A binder for this site had to fit two kinds of surface at once: a strand edge offering backbone hydrogen bonds, and a neighbouring helix where greasy side chains sat among polar ones. The target was a DUF1797 domain-containing protein from Bacillaceae, and the binder was an antibody Fv.

Target sequence: MSLDHIKNMLKTMMFYGNSQITQTVSKNQKTILSVSYKKENNMFEITYLEPAAIETHSDVDSTALAIEEAIHSHVKTPS

Starting heavy and light chains: VH: EVQLVESGGGLVQPGGSLRLSCAASGFTFSDYDMSWVRQAPGKGLEWVSLISDYDFIFYADSVKGRFIISRDNSKNTLYLQMNSLRAEDTAVYYCARNLDGFYSGVWGQGTTVTVSS VL: DIQLTQSPSFLSASVGDRVTITCRASQGVENYFAWYQQKPGKAPKLLIYGVSSLHSGVPSRFSGSGSGTEFKLTISSLQPEDFATYYCQQSMFPSPITFGQGTRLEIK

Co-folded model of the target and the binder:
Amino acid sequence: MSLDHIKNMLKTMMFYGNSQITQTVSKNQKTILSVSYKKENNMFEITYLEPAAIETHSDVDSTALAIEEAIHSHVKTPS
Amino acid sequence: EVQLVESGGGLVQPGGSLRLSCAASGFTFSDYDMSWVRQAPGKGLEWVSLISDYDFIFYADSVKGRFIISRDNSKNTLYLQMNSLRAEDTAVYYCARNLDGFYSGVWGQGTTVTVSS
Amino acid sequence: DIQLTQSPSFLSASVGDRVTITCRASQGVENYFAWYQQKPGKAPKLLIYGVSSLHSGVPSRFSGSGSGTEFKLTISSLQPEDFATYYCQQSMFPSPITFGQGTRLEIK
Repeated sequence: MSLDHIKNMLKTMMFYGNSQITQTVSKNQKTILSVSYKKENNMFEITYLEPAAIETHSDVDSTALAIEEAIHSHVKTPS
Repeated sequence: EVQLVESGGGLVQPGGSLRLSCAASGFTFSDYDMSWVRQAPGKGLEWVSLISDYDFIFYADSVKGRFIISRDNSKNTLYLQMNSLRAEDTAVYYCARNLDGFYSGVWGQGTTVTVSS
Repeated sequence: DIQLTQSPSFLSASVGDRVTITCRASQGVENYFAWYQQKPGKAPKLLIYGVSSLHSGVPSRFSGSGSGTEFKLTISSLQPEDFATYYCQQSMFPSPITFGQGTRLEIK
């Protein structure tokens, strides 16, 4: 999944701006994170599962980079 | 050879439900975005839904809240759960494998859904 | 939503003719644009993506062009197997993916 692809998905979430657009990023039925757009303060919220953490981002670009990094860390081979 | 085979179509009454399946073979299914596209009898193409290789999901407004796209990478299968069906949902439903930029590069032969009293 | 309008809706032409189909978008779609071919009783087939890139296995007589809101599919020398309906598509997010209404091409 490319960075541009992630950005396009985030733009769609921002445009519709409701809780039904909370996206779960998962692979093989294993959840990596979820992302939602909080229209009341114009922020994306990323909820990571392992390790559990919450991040907020104010724009598409920073949110997309965080998601891309999490995806790359998920596919790395453990040493 | 890359193949997509849809199944699960049929005749259903308005308000009913159907679950469509798309069996994929000949490629690494988990690496690709997948779409459903439908075509009503004698009409053009209408995009229905897309699921990314990391389960990002998009719906056309006409099906949002009624249809649920999903994938099972262990079974190389794409699904479309169709609820609260309406007459206007009558169509041939195609499964498609997407390229980057949301273009449908490989298509199945379709499965027919008829919503009629 | 971004509406796509194709012209003509129907076209009859002879083998060897140069054929052009036009698709107009209700707003700019940048390069997020594609063309599909569908023969009767068959699934659609991707011809052109990214405005002008030929998909694998598509003959070089097919070409795409355009920018902004107006896009064209050209067949430089029409062949009997090109009898089909042709659809344009845009994928300019956040708008939903939409298709044109189709252009039916018949060989005279």

Structures and binding changes alike were computed, and nothing was measured at the bench. Numbering ran sequentially along each chain, and binder residues carry the label heavy or light. In the starting model, heavy CDR-H2 lay along the target strand from Gln23 to Lys27, while CDR-H3 and light CDR-L3 met the helix. Each step mutated the parent, the best design so far.

## Step 1: heavy 56 and 57

Heavy F56Y and I57G came together. Heavy Phe56 had nestled against target Met1, Ile6, Met9 and Val25, and the heavy Ile57 backbone had hydrogen-bonded to target Gln23. The short version: predicted binding was worse, and the parent stayed. No reliable pose emerged. A hydroxyl in a greasy pocket or a glycine loosening the strand could each have been responsible.

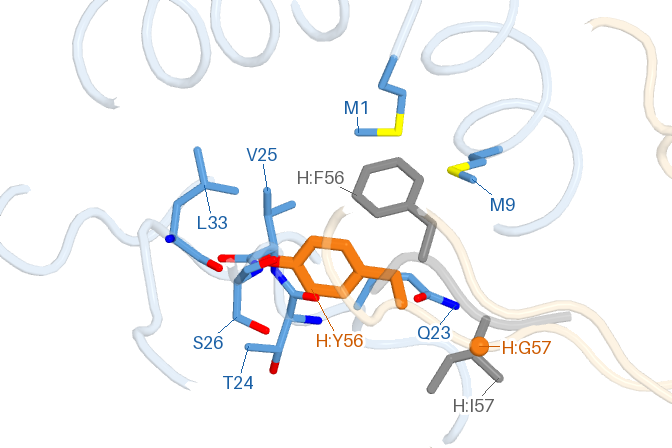
Heavy F56Y and I57G overlaid on the parent's pose near target Met1, Met9 and Val25, with old side chains gray, new ones orange and target residues blue. Dashes in these pictures mark polar contacts in a single prediction; a bond that most other predictions lack is treated as absent in the text.

## Step 2: light 93 and 95

Light F93Y and S95A altered CDR-L3, where Phe93 had touched target Asn8 and Ser95 had no lasting contact. What the pair did was boost predicted binding, and both were kept. Light Tyr93 now leaned on target Lys11, light Ala95 grazed Thr12 and Tyr16, and light Pro94 lost Phe15. The loop seemed to have resettled on the helix, though neither mutation could be credited alone.

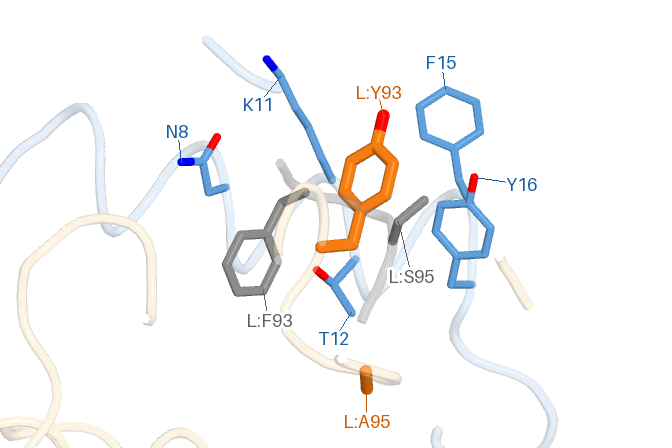
Light F93Y and S95A beside target Asn8, Lys11, Thr12 and Tyr16.

## Step 3: light 96

Light P96D replaced a proline that had no steady hold on the target. With this mutation, predicted affinity climbed, and it joined the parent. Light Asp96 rested against target Tyr16 and hydrogen-bonded to it, while light Ala95 settled onto Tyr16 and light Tyr93 reached Phe15. Removing the rigid proline may have let the whole loop fit more closely.

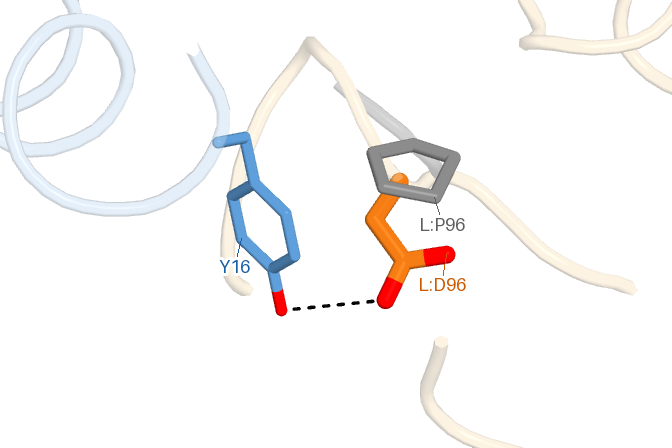
Light P96D beside target Tyr16.

## Step 4: heavy 56

Heavy F56M exchanged the ring that lay against target Met1, Met9, Gln23 and Val25 for a flexible chain. The computed call was that binding went down, so phenylalanine stayed. Methionine reached the same residues, although light Ala95 lost Tyr16. A flat, rigid ring probably filled this hydrophobic patch better.

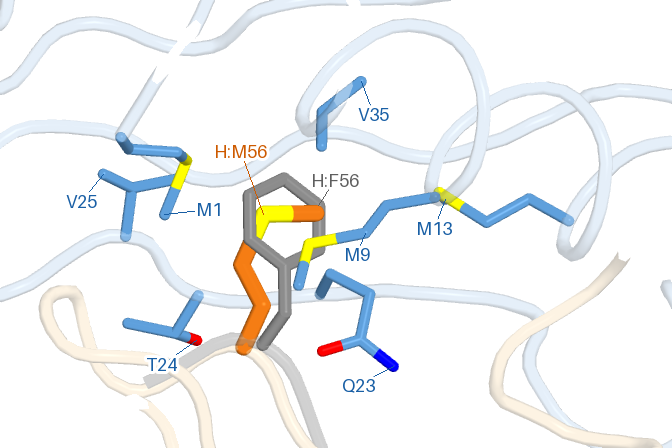
Heavy F56M among target Met1, Met9, Gln23 and Val25.

## Step 5: heavy 53

Heavy D53I replaced an aspartate that touched target Met1 and made a backbone hydrogen bond to Lys27. The mutation greatly weakened predicted binding and was dropped. The complex could no longer be modelled with confidence. In the starting design this aspartate had also hydrogen-bonded to the Met1 backbone, suggesting a polar role that isoleucine could not fill.

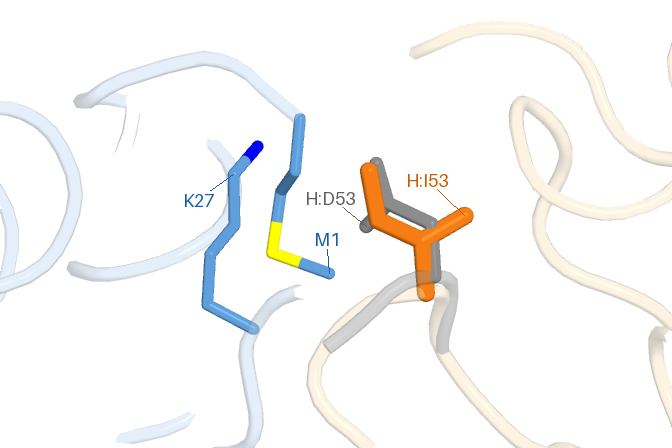
Heavy D53I near target Met1 and Lys27.

## Step 6: light 96

Light D96R reversed the charge of the residue that touched and hydrogen-bonded to target Tyr16. Swapped into the parent, it barely altered predicted binding, and aspartate remained. Arginine still lay against Tyr16, but the hydrogen bond disappeared, as did light Ala95's contact there. The gain in step 3 therefore probably depended little on negative charge or on that bond.

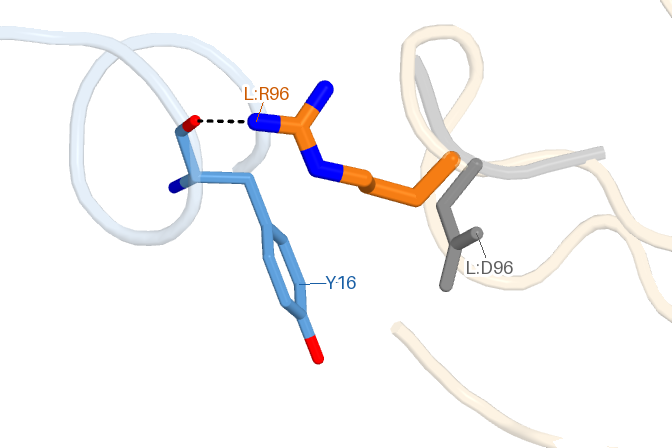
Light D96R next to target Tyr16.

## Step 7: light 94

Light P94A removed a proline that sat against target Thr12. In short, the model indicated better binding, and alanine was carried forward. Light Ala94 kept that contact and added a backbone hydrogen bond to Thr12, while heavy Phe58 gained target Met13. Unlike proline, alanine has a backbone NH to donate, which plausibly explained the improvement.

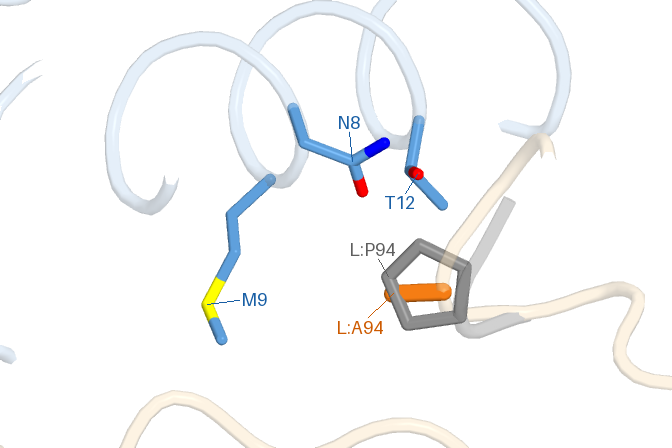
Light P94A near target Asn8, Met9 and Thr12.

## Step 8: heavy 54, light 93 and 96

Heavy Y54R arrived with light Y93D and D96Y. Heavy Tyr54 had lain among target Met1, Val25, Lys27, Ile32 and Ile71, pairing backbones with Ser26. Light Tyr93 had covered Lys11, Thr12, Phe15 and Tyr16, and light Asp96 had bonded to Tyr16. What the trio did was sharply reduce predicted binding, and it was discarded. No trustworthy pose remained. Putting arginine in a largely hydrophobic pocket beside a lysine was a likely cause, but was never tested alone.

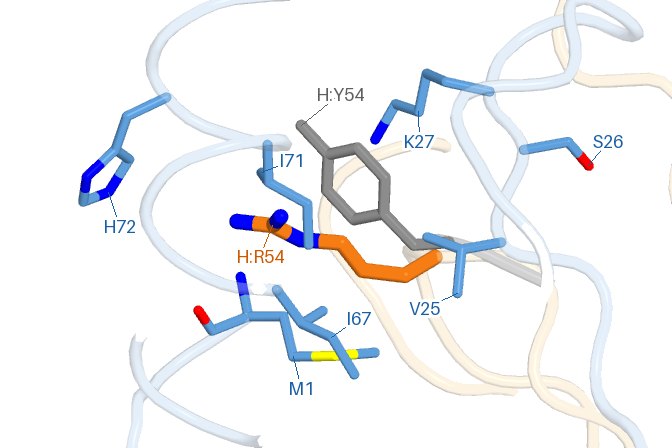
Heavy Y54R overlaid on the parent's pose near target Met1, Val25, Lys27 and Ile71.

## Step 9: light 92

Light M92L changed a residue whose backbone hydrogen-bonded to target Asn8. With leucine in place, predicted affinity was roughly preserved, and the parent stood. The bond survived, as one might expect of a contact that did not use the side chain.

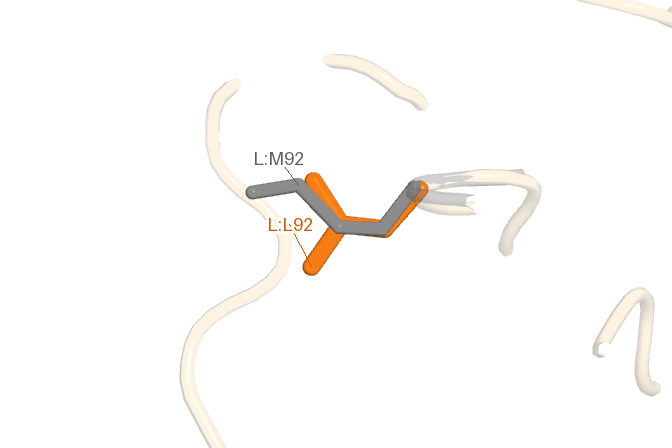
Light M92L, with no target residue close enough to be drawn.

## Step 10: heavy 30

Heavy S30Y enlarged a CDR-H1 residue whose backbone hydrogen-bonded to target Lys27. Here the prediction was that binding fell, so serine stayed. Tyrosine kept the bond and also leaned on Lys27. The contacts did not explain the loss, a reminder that touching more need not mean fitting better.

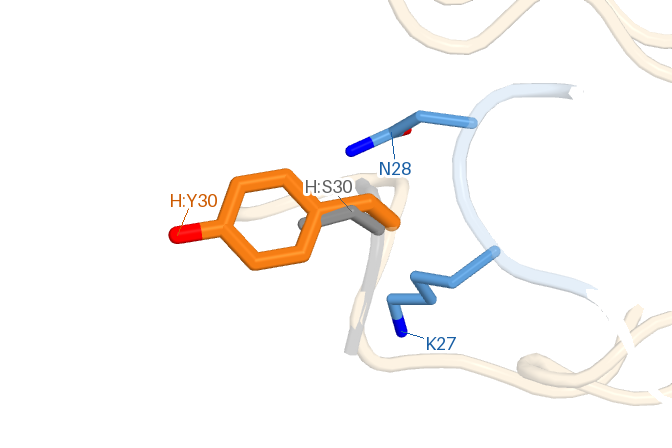
Heavy S30Y beside target Lys27 and Asn28.

## Step 11: heavy 57

Heavy I57H altered the residue whose backbone bonded to target Gln23. It left predicted binding essentially unchanged and was not adopted. Histidine maintained the bond, although light Tyr93 lost Thr12. The backbone apparently did the work at this position.

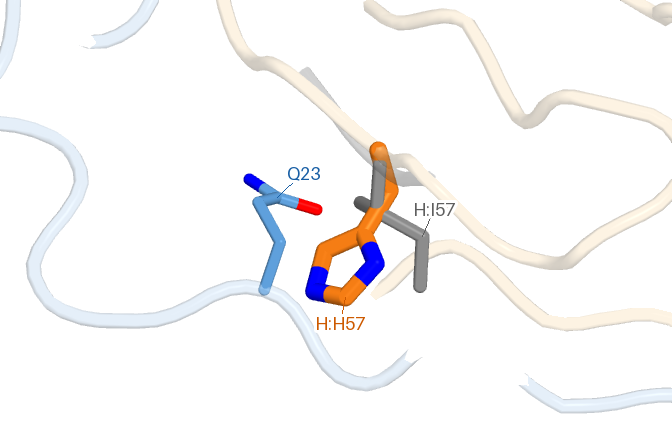
Heavy I57H beside target Gln23.

## Step 12: heavy 59 and 102

Heavy Y59P was paired with heavy F102W. The Tyr59 backbone had hydrogen-bonded to target Gln20, and Phe102 had rested on target His5, Asn8 and Met9. Swapped into the parent, the pair severely impaired predicted binding and was rejected. Heavy Trp102 kept its neighbours and added a hydrogen bond to His5, but heavy Pro59 lost its contact and heavy Phe58 lost Met13. Proline may have distorted the strand, though tryptophan's bulk could also have contributed.

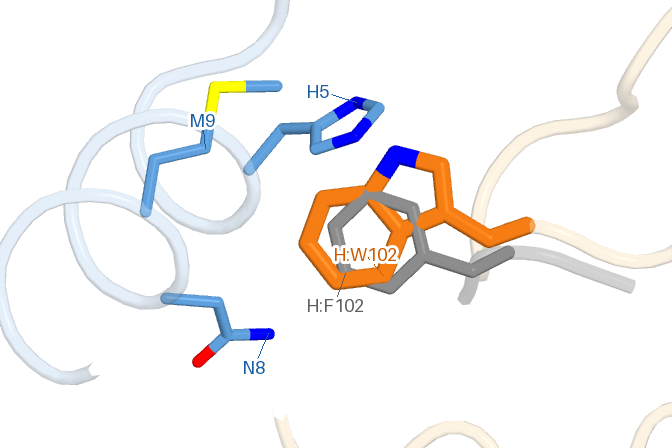
Heavy F102W against target His5, Asn8 and Met9.

## Step 13: light 93

Light Y93N removed the ring spanning target Lys11, Thr12, Phe15 and Tyr16. The short answer from the model was little change in binding, and tyrosine stayed. Asparagine touched only Tyr16, so the ring's broad coverage seemed to be worth less than it looked.

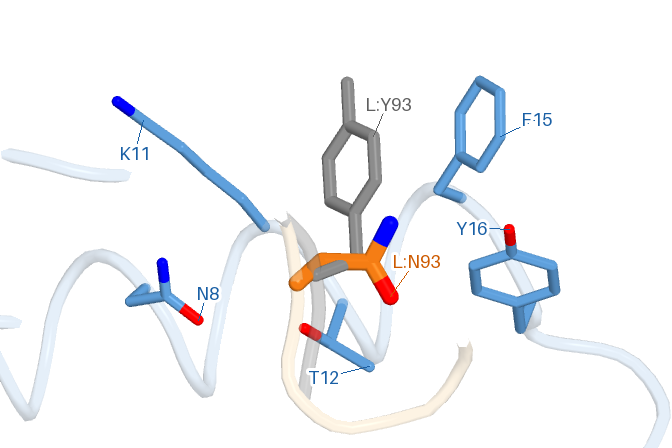
Light Y93N near target Lys11, Thr12, Phe15 and Tyr16.

## Step 14: heavy 53 and 58

Heavy D53Y came with heavy F58T. Asp53 had touched target Met1, hydrogen-bonded to its backbone and made a backbone bond to Lys27; Phe58 had covered target Met9, Thr12, Met13 and Gln20. Together they cut predicted binding drastically, and neither was kept. The model found no dependable pose. Losing the aspartate echoed step 5, but stripping the ring from the methionines may also have hurt.

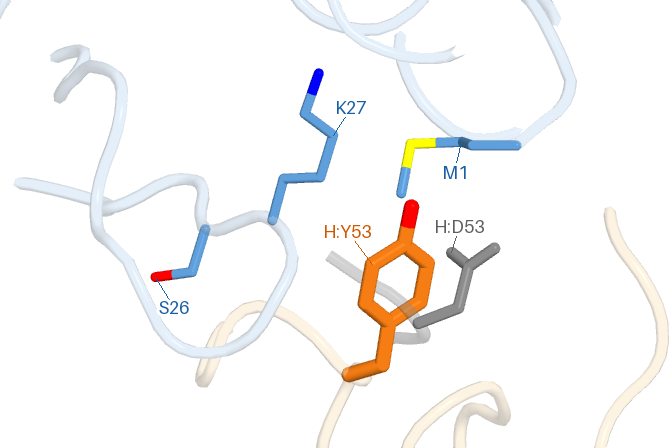
Heavy D53Y near target Met1, Ser26 and Lys27.

## Step 15: heavy 57

Heavy I57L swapped isomers at the backbone link to target Gln23. Computed affinity held about steady, leaving the parent in place. The bond persisted, though heavy Phe58 lost Met13. As with histidine, the side chain appeared to matter little.

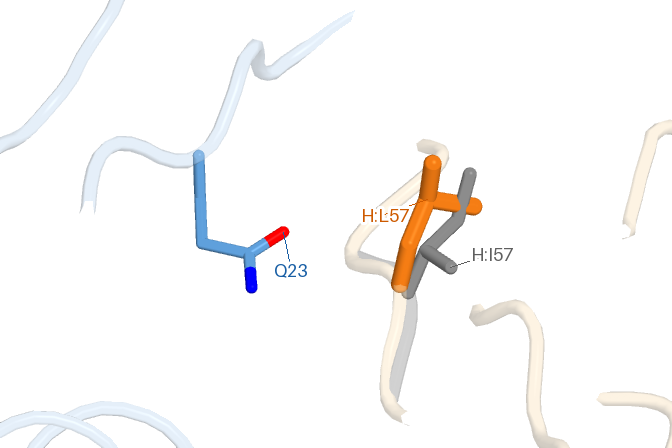
Heavy I57L next to target Gln23.

## Step 16: heavy 102 and 103, light 92

Heavy F102G and Y103F were combined with light M92L. Heavy Phe102 had lain on target His5, Asn8 and Met9, heavy Tyr103 had no stable contact, and light Met92 had a backbone bond to Asn8. The call was that predicted binding went up, and all three were kept. Neither new heavy residue held the target steadily, light Leu92 retained its bond, and light Ala94 gained Met9. Since M92L alone had been neutral, the heavy mutations probably mattered, perhaps by letting CDR-L3 approach the helix, but their effects could not be separated.

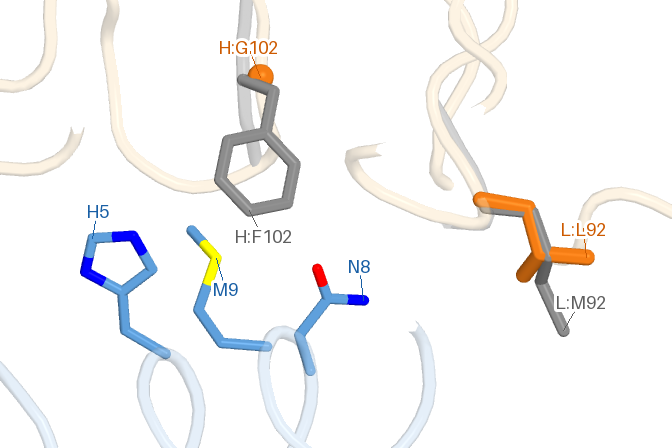
Heavy F102G and light M92L near target His5, Asn8 and Met9.

## Step 17: light 94

Light A94P restored proline where alanine touched target Met9 and Thr12 and made a backbone bond to Thr12. It weakened predicted binding, so alanine stayed. Proline touched both residues but lost the hydrogen bond, mirroring step 7 and supporting the value of a free backbone NH.

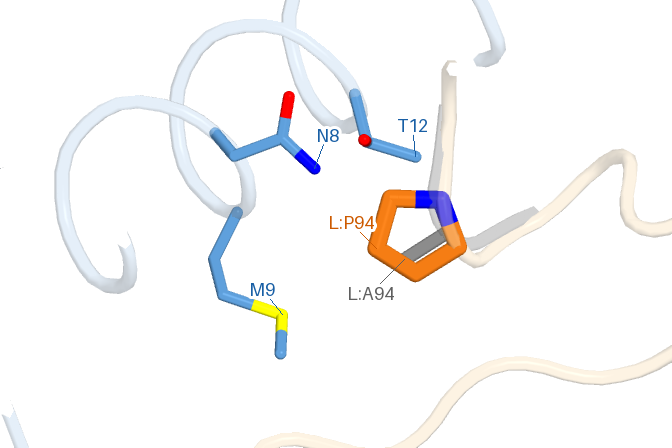
Light A94P beside target Asn8, Met9 and Thr12.

## Step 18: heavy 55

Heavy D55T replaced the aspartate that hydrogen-bonded to target Ser26. Placed in the parent, it badly impaired predicted binding and was dropped. No convincing pose was obtained. Branched threonine may have suited neither the hydrogen-bond geometry nor the shape of this turn.

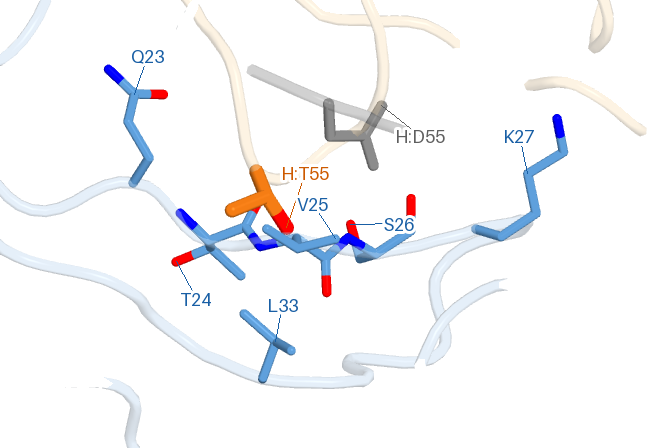
Heavy D55T overlaid on the parent's pose near target Val25, Ser26 and Lys27.

## What the target wanted

The best design came from step 16, carrying heavy F102G and Y103F with light M92L, F93Y, P94A, S95A and P96D. It was predicted to bind far better than the start, with a confidently modelled interface.

Final sequences: VH: EVQLVESGGGLVQPGGSLRLSCAASGFTFSDYDMSWVRQAPGKGLEWVSLISDYDFIFYADSVKGRFIISRDNSKNTLYLQMNSLRAEDTAVYYCARNLDGGFSGVWGQGTTVTVSS VL: DIQLTQSPSFLSASVGDRVTITCRASQGVENYFAWYQQKPGKAPKLLIYGVSSLHSGVPSRFSGSGSGTEFKLTISSLQPEDFATYYCQQSLYAADITFGQGTRLEIK

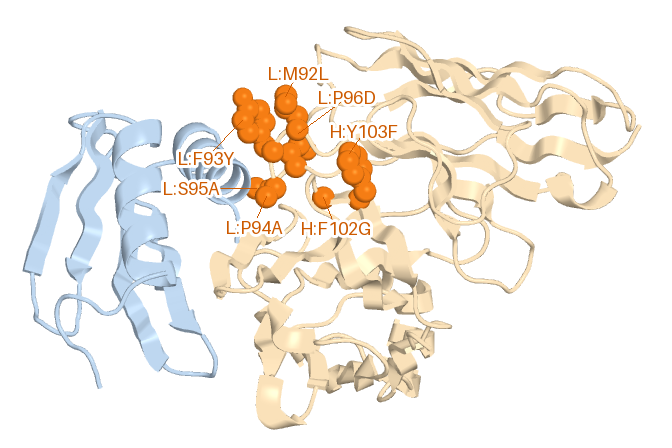
The final complex, with the target pale blue, the binder pale orange and side chains differing from the start as orange spheres.

The predictions favored keeping CDR-H2 as the core of the interface. That meant aspartates at heavy 53 and 55 for target Met1 and Ser26, and phenylalanine at heavy 56 against Met1, Met9 and Val25. The rings at heavy 54 and 58 also looked worth preserving for their hydrophobic contacts, though they were only changed alongside other residues. Heavy 57 supplied a backbone bond and accepted histidine or leucine.

Along the helix, the models preferred a CDR-L3 without proline at light 94 or 96, with alanine at 94 bonding to target Thr12 and the following residues reaching Tyr16. Light 92, 93 and 96 allowed some variety, and heavy 102 needed no ring in the final combination. The predictions argued against tyrosine at heavy 30, methionine at heavy 56 and replacing either CDR-H2 aspartate, and, less certainly, against arginine at heavy 54 or glycine and proline at heavy 57 and 59, respectively.